User: The target is a lipocalin family protein from Flavobacterium: MKKITLYLSALILLSFTIQQFSETNLIGKWKIIKIKNNVGSEIGASAFYGQTFTYKNDHTIVHFNPENSLYKEQTGKWELVENIIYHYDDEQEKNQFGKIIKLNHTEFVVEQTKDKIVTTIFYKRIK

The starting binder is a nanobody: QVQLQESGGGLVQAGGSLRLSCAASGNIFRIFGMGWYRQAPGKEREFVAAIGFSGNAEYADSVKGRFTISRDNAKNTVYLQMNSLKPEDTAVYYCASLNLQYWGQGTQVTVSS

The two are predicted to dock like this:
Amino acid sequence: MKKITLYLSALILLSFTIQQFSETNLIGKWKIIKIKNNVGSEIGASAFYGQTFTYKNDHTIVHFNPENSLYKEQTGKWELVENIIYHYDDEQEKNQFGKIIKLNHTEFVVEQTKDKIVTTIFYKRIK
Amino acid sequence: QVQLQESGGGLVQAGGSLRLSCAASGNIFRIFGMGWYRQAPGKEREFVAAIGFSGNAEYADSVKGRFTISRDNAKNTVYLQMNSLKPEDTAVYYCASLNLQYWGQGTQVTVSS
């Protein structure tokens, strides 16, 4: 009884330190609202006007940018492991895109860290 | 792999002008905008300006009205036109993707009084 209760409590505590997010909530079309970081001012949505990011059920990601005359639509692959999103270029190595901080039906927030620079990207669902 | 390369730094008198360039190469799938950051000796790196593919720009308050960021999408290049330069603008200037995943090596700008 006590040992079983201790193991169950330990499993519950471990689950509180490892957030897992549903792919169902990630699938959809998103736009960037803002980017915040610890080295500068907030960058607003106007810098990303017209751009959309679509996570598809077949694990493709589509970046649409109507202002990019060369690469208006670019496609890659994605993978979600616990709270971390990975993106694959078409033929390139797996890259950690970032750690999910918030994900529900309407909001998607990703944190990225490189060389002590912390960047937070805020998305809103379009569809 | 993505590579960012700055150019155009140098020594200039106060009140003068410089134009920095940053060329992006490689697979730029994850570059949805670029910006400029700077680091003065003994200070933390700070935001200067950012531009999206559509040309929408953001600036730090300290450079508004003096600096202009622009973009040539055909060349995957962003520019920073720096006018009315002051000694406090002296720094290494870095080009970076807006998610700060990719950085250039930096270019030194020195503004003498």

How does it sit?

Model: All structures and binding outcomes here come from a prediction model, not from measurement. Numbering runs sequentially along each chain, without an antibody scheme.

In CDR1, the binder's Phe29 lies against the target's Ile61 and Gln74 to Gly76, Arg30 forms a salt bridge with target Asp89, and Phe32 meets a hydrophobic patch of target Ile32, Phe48 and Phe53. CDR2 touches the target's Ile43, Ser46 and the loop around Glu67, while CDR3 reaches target residues including Gln112, Lys114 and Ile117. The framework joins in, with Phe47 making a backbone hydrogen bond to target Val39. This design is the first incumbent, the running best on which each trial is built.

User: What does G52K+Y102H do?

Model: It scores far below the incumbent. The binder's Gly52 only grazes target Ala47, and Tyr102 only grazes target Lys114, yet the variant has no reliable pose. Lysine may need room that glycine does not, but the two mutations cannot be separated.

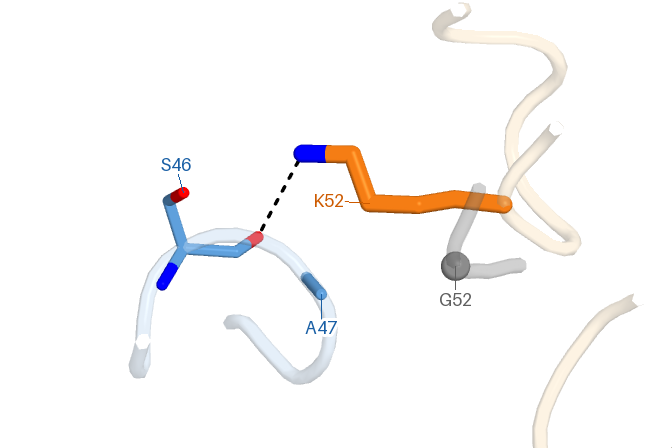
G52K beside target Ser46 and Ala47, with the old residue gray, the new one orange and the target's residues blue. Only one of the repeated predictions is pictured each time, with dashes for its possible hydrogen bonds; only those that persist from model to model count as bonds in the text.

User: And F32Y+Q101L?

Model: Predicted binding is greatly reduced, and the model cannot place the binder confidently. Tyrosine brings a hydroxyl to the hydrophobic patch, while leucine replaces a polar side chain lying against target Gln112. Either could be costly.

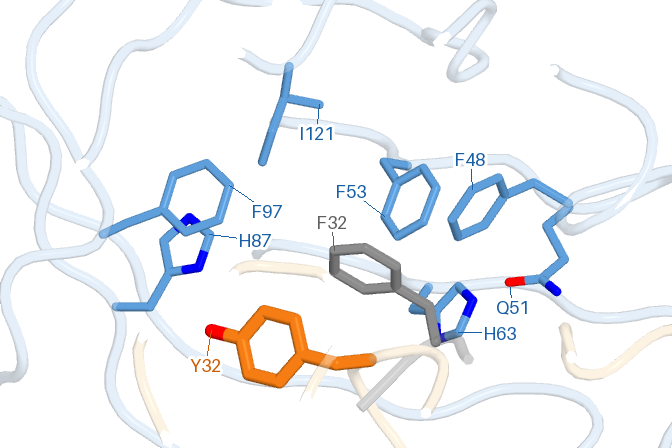
F32Y among target residues including Phe48, Gln51 and Phe53.

User: How does F29D fare?

Model: Far below the incumbent, with no dependable pose. The binder's Phe29 covers target Ile61 and the strand from Gln74 to Gly76. Aspartate is short and charged, so it probably cannot replace that broad nonpolar surface.

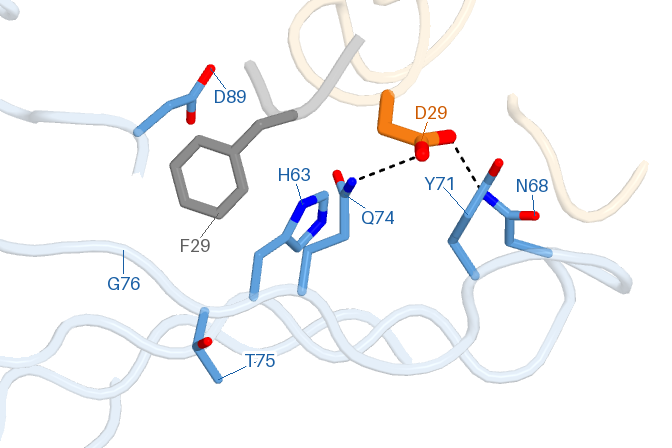
F29D near target Gln74, Thr75 and Gly76.

User: What about R30N?

Model: Predicted binding is essentially unchanged. The binder's Arg30 has the salt bridge to target Asp89, a hydrogen bond to the His87 backbone and packing against His87 and Asn95. Asparagine trades these for contact with target Phe97, while binder Phe32 gains target Ile121 and binder Phe53 gains target Glu67. The salt bridge seems dispensable, perhaps because pairing charges barely repays stripping their water. The incumbent stays.

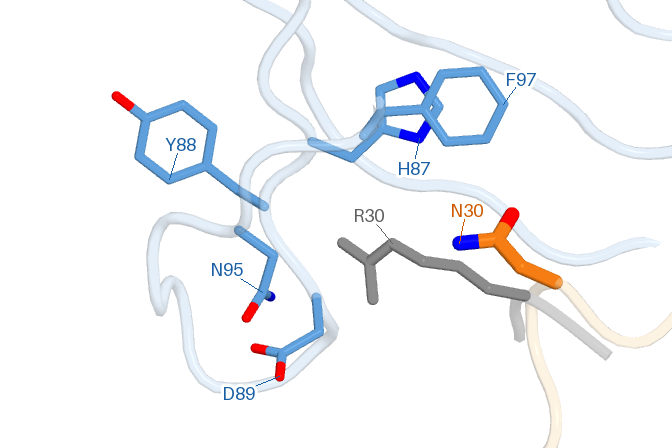
R30N with target His87, Asp89, Asn95 and Phe97.

User: What comes of F53H+Q101L?

Model: The pair scores far below the incumbent and yields no trustworthy pose. The binder's Phe53 rests on target Asn65 and Asn68, where the smaller, more polar histidine might pack less well. Q101L has now appeared twice without a pose, but never alone.

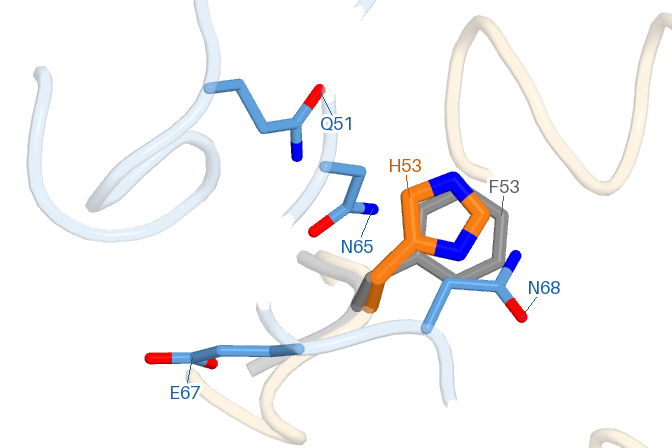
F53H beside target Asn65, Glu67 and Asn68.

User: And G52M+N56M?

Model: Predicted binding is sharply reduced, and the placement becomes uncertain. Methionine's side chain cannot reproduce the hydrogen bond from binder Asn56 to the target's Ser46 backbone. The other methionine adds bulk near target Ala47, and either change might be responsible.

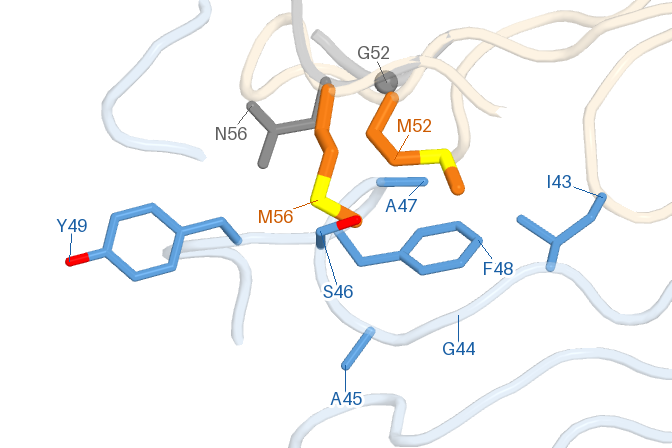
G52M+N56M laid onto the earlier design's pose, along target Ile43 to Tyr49.

User: How about N27W+N99Y?

Model: It scores far below the incumbent, without a credible pose. The binder's Asn27 sits against target Asp89, and Asn99 against target Gln112. Large aromatic rings could crowd either polar site.

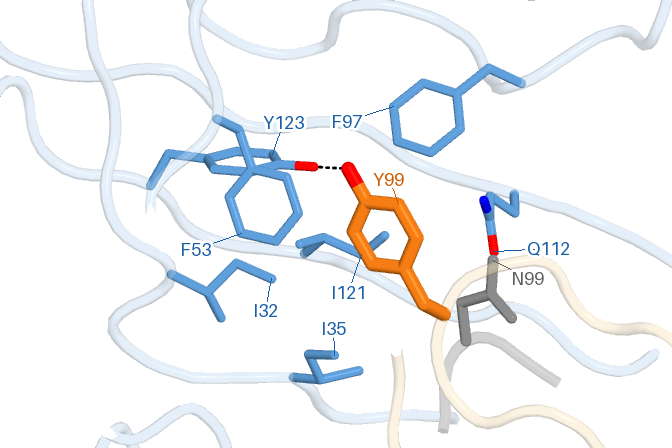
N99Y among target residues including Phe97, Gln112 and Ile121.

User: What does Q101R do by itself?

Model: Predicted binding is heavily reduced. The binder's Gln101 lies against target Gln112, and its backbone hydrogen-bonds to target Lys114. With arginine, no convincing pose emerges. A longer, positive side chain near that lysine may be awkward in this design.

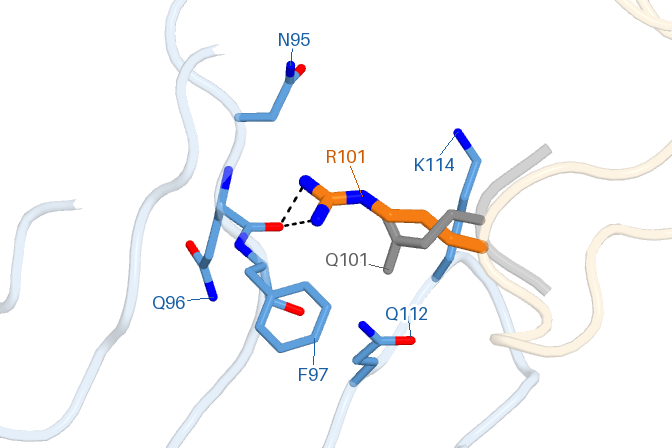
Q101R near target Phe97, Gln112 and Lys114.

User: And I28T+G52W?

Model: This scores far below the incumbent, and its pose is unresolved. The binder's Ile28 only skims target Gln74, so threonine has little direct contact to lose. Tryptophan is another large replacement for Gly52, which makes crowding plausible, though no trial so far isolates it.

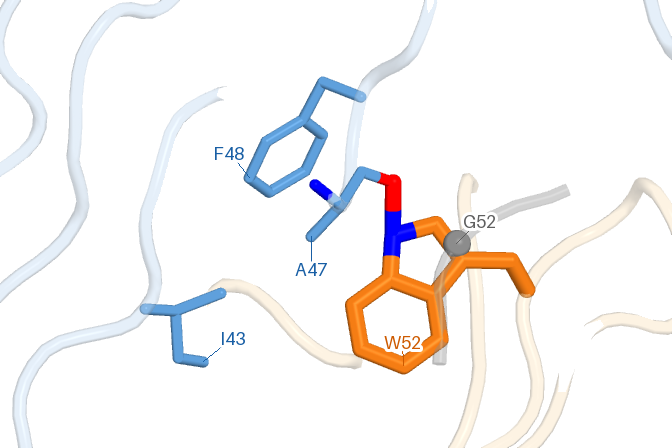
G52W beside target Ile43, Ala47 and Phe48.

User: What happens with R30G+L100A?

Model: Predicted binding is improved, and this becomes the incumbent. Gly30 gives up arginine's contacts and just brushes target His63. Ala100 loses leucine's packing on target Asn37 and Ile117, staying loosely near Lys114, Ile117 and Thr119.

Elsewhere, hydrogen bonds form from binder Asn27 to target Gln74 and from binder Tyr37 to target Asn37, while binder Gln101 loses its backbone bond to Lys114. Smaller residues may let the nanobody settle differently, but neither mutation can take the credit alone.

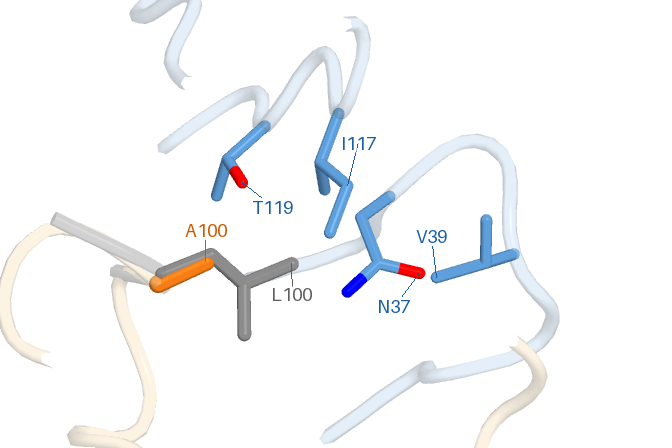
L100A with target Asn37, Val39, Ile117 and Thr119.

User: On that design, what does F32I do?

Model: It scores above the incumbent and is carried forward. Isoleucine meets the same target residues as phenylalanine: Ile32, Phe48 and Phe53. It also restores a backbone hydrogen bond to target Gln51, present at the start but absent after the previous trial. A compact, branched side chain may fill the patch while positioning the backbone better.

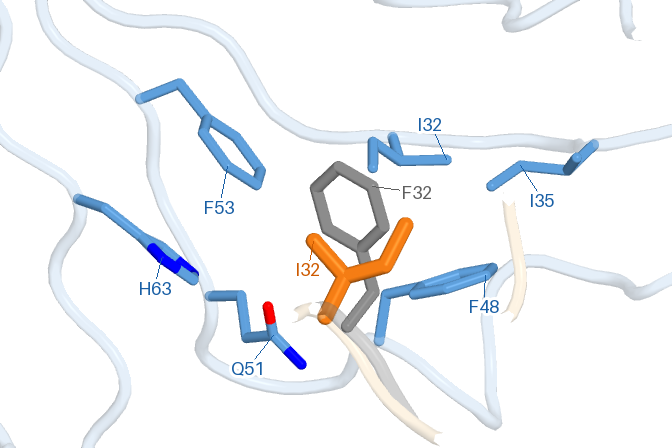
F32I among target residues including Ile32, Phe48, Gln51 and Phe53.

User: And A50G+Y102F?

Model: Predicted binding is improved, so both mutations join the incumbent. The binder's position 50 loses its contact with target Ile43, which binder Phe47 now packs against, and binder Asn56 loses its hydrogen bond to target Ser46. Position 102 has no lasting target contact before or after. Removing alanine's methyl may make room for Phe47, but the contacts do not clearly explain the gain.

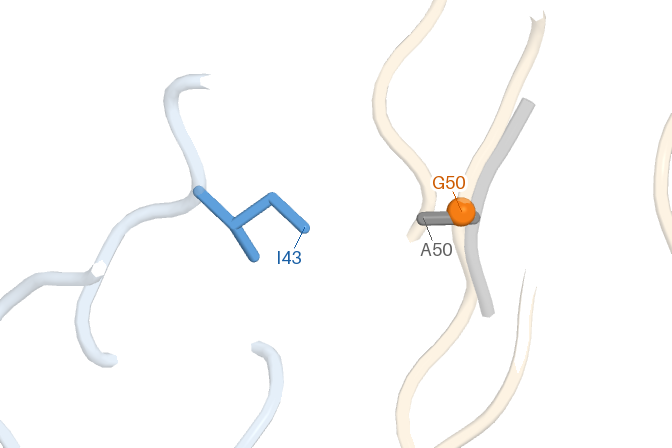
A50G next to target Ile43.

User: What about I31V?

Model: It scores about level with the incumbent, which stays. Either side chain at binder position 31 makes only glancing contact with target His63 and Asn65, so the missing carbon probably has little work to do.

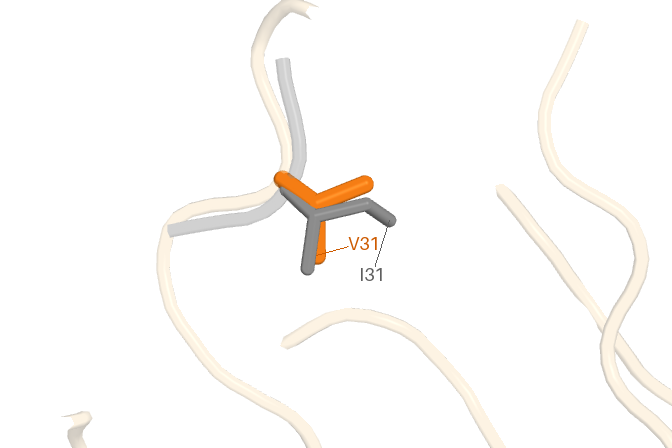
I31V, with no target residue close enough to be drawn.

User: How does F29L+S54G fare?

Model: Predicted binding is reduced. The binder's Leu29 keeps target Gln74 but loses Thr75 and Gly76, which suggests that a flat ring covers this strand better. Gly54 drops serine's hydrogen bond to the target's Ser46 backbone and merely grazes Glu67. Binder Asn76 picks up target Leu70, apparently too little to compensate. Either loss could matter.

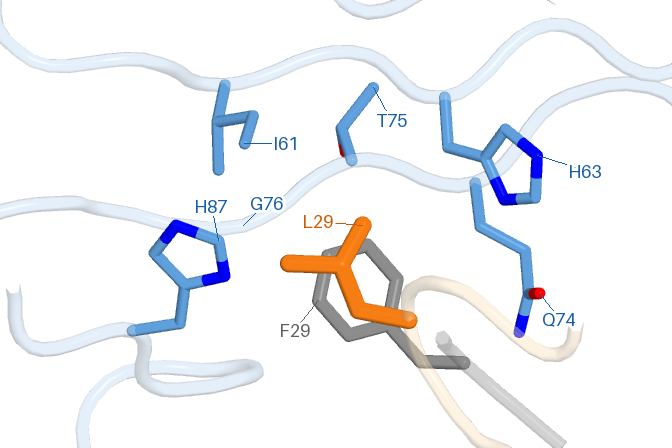
F29L near target residues including Gln74, Thr75 and Gly76.

User: And I32L+Q101L?

Model: The variant scores below the incumbent. The binder's Leu32 keeps the hydrophobic patch but loses the backbone bond to target Gln51. Leu101 still lies against target Gln112, so leucine there is compatible with a pose in this background.

Binder Phe47 loses target Ile43, although Phe29 gains target Ile61 and His63, and Asn56 regains its bond to target Ser46. Side-chain shape at position 32 may matter, but Q101L confounds the comparison.

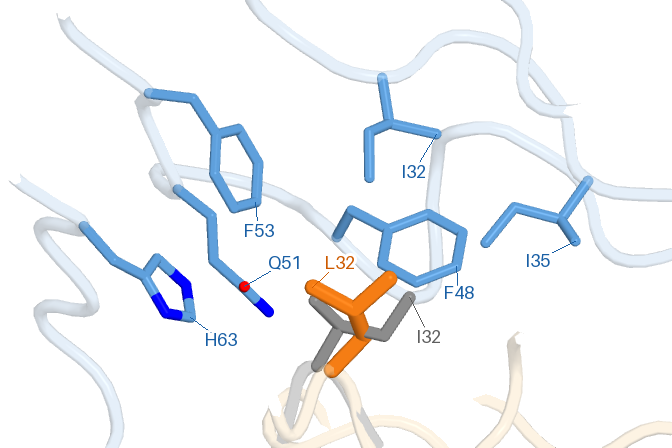
I32L among target residues including Ile32, Phe48, Gln51 and Phe53.

User: What does G52Q do?

Model: Predicted binding is greatly reduced, and no reliable pose remains. This isolates binder position 52, where lysine, methionine and tryptophan also accompany lost poses. Glycine's slight contact with target Ala47 probably conceals a need for very little bulk, or for a backbone shape that other residues resist.

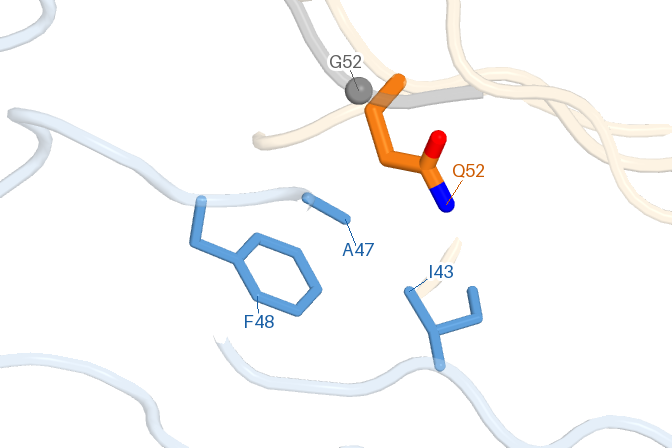
G52Q beside target Ile43, Ala47 and Phe48.

User: How about I32F+Q101R?

Model: It scores below the incumbent. The binder's Phe32 keeps the patch and the Gln51 bond, adding target Ile35 and Phe97. Arg101 leaves target Gln112 to lie against Phe97 and hydrogen-bond to the backbones of Gln96 and Phe97. Binder Phe29 also gains target Ile61 and His87.

The added contacts do not explain the decline. It does agree with the earlier single mutations, which favor isoleucine at 32 and glutamine at 101.

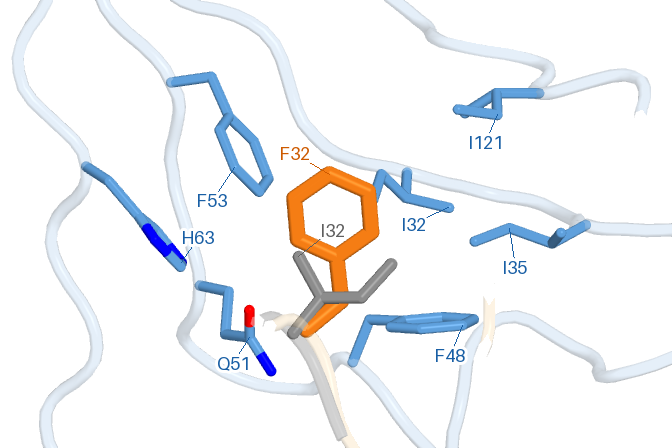
I32F among target residues including Ile32, Ile35, Phe48 and Phe53.

User: And N99A?

Model: This scores far below the incumbent. The binder's Asn99 hydrogen-bonds to target Gln112 and, through its backbone, to target Thr119. Alanine loses both bonds, only brushing those residues and Ile121. Binder Phe47 also loses target Ile43, while Phe29 gains target Ile61, His63 and His87. The asparagine's amide probably holds CDR3 where its backbone can bond too.

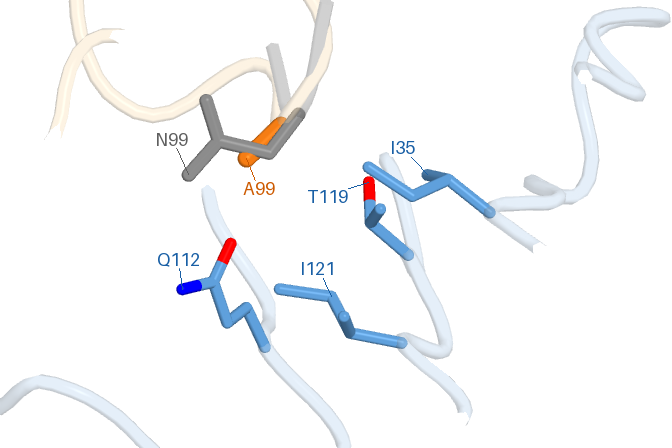
N99A with target Ile35, Gln112, Thr119 and Ile121.

User: Which design is best overall?

Model: The one carrying R30G+F32I+A50G+L100A+Y102F. It scores far above the start, and its modelled interface is confident.

Its sequence is: QVQLQESGGGLVQAGGSLRLSCAASGNIFGIIGMGWYRQAPGKEREFVAGIGFSGNAEYADSVKGRFTISRDNAKNTVYLQMNSLKPEDTAVYYCASLNAQFWGQGTQVTVSS

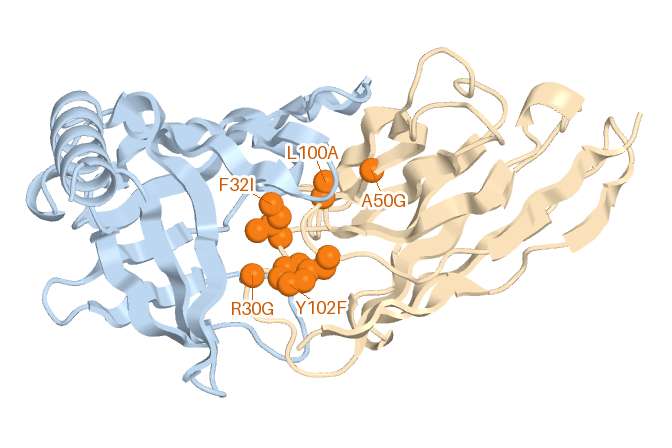
The final complex, with the target pale blue, the binder pale orange and side chains that differ from the start as orange spheres.

User: What does this target want from a binder?

Model: The predictions favor a compact hydrophobic residue at binder position 32, with isoleucine the best tried, against target Ile32, Phe48 and Phe53 and with its backbone bonded to Gln51. They also favor phenylalanine at 29 over the target's Gln74 to Gly76, asparagine at 99 bonding to target Gln112 and Thr119, and glycine at 52. Glutamine at 101 is worth keeping.

Around these, binder Phe47 and Leu98 cover target Ile43, Tyr37 bonds to target Asn37, and Ser54 bonds to target Ser46, though none is tested alone. Small residues at binder positions 30, 50 and 100 appear in improved designs, but only as parts of pairs, and position 31 tolerates valine.

The predictions argue against bulk at 52, aspartate at 29, arginine at 101 and removing the amide at 99. They give little reason to preserve the salt bridge to target Asp89, or to assume that more contacts make a better design.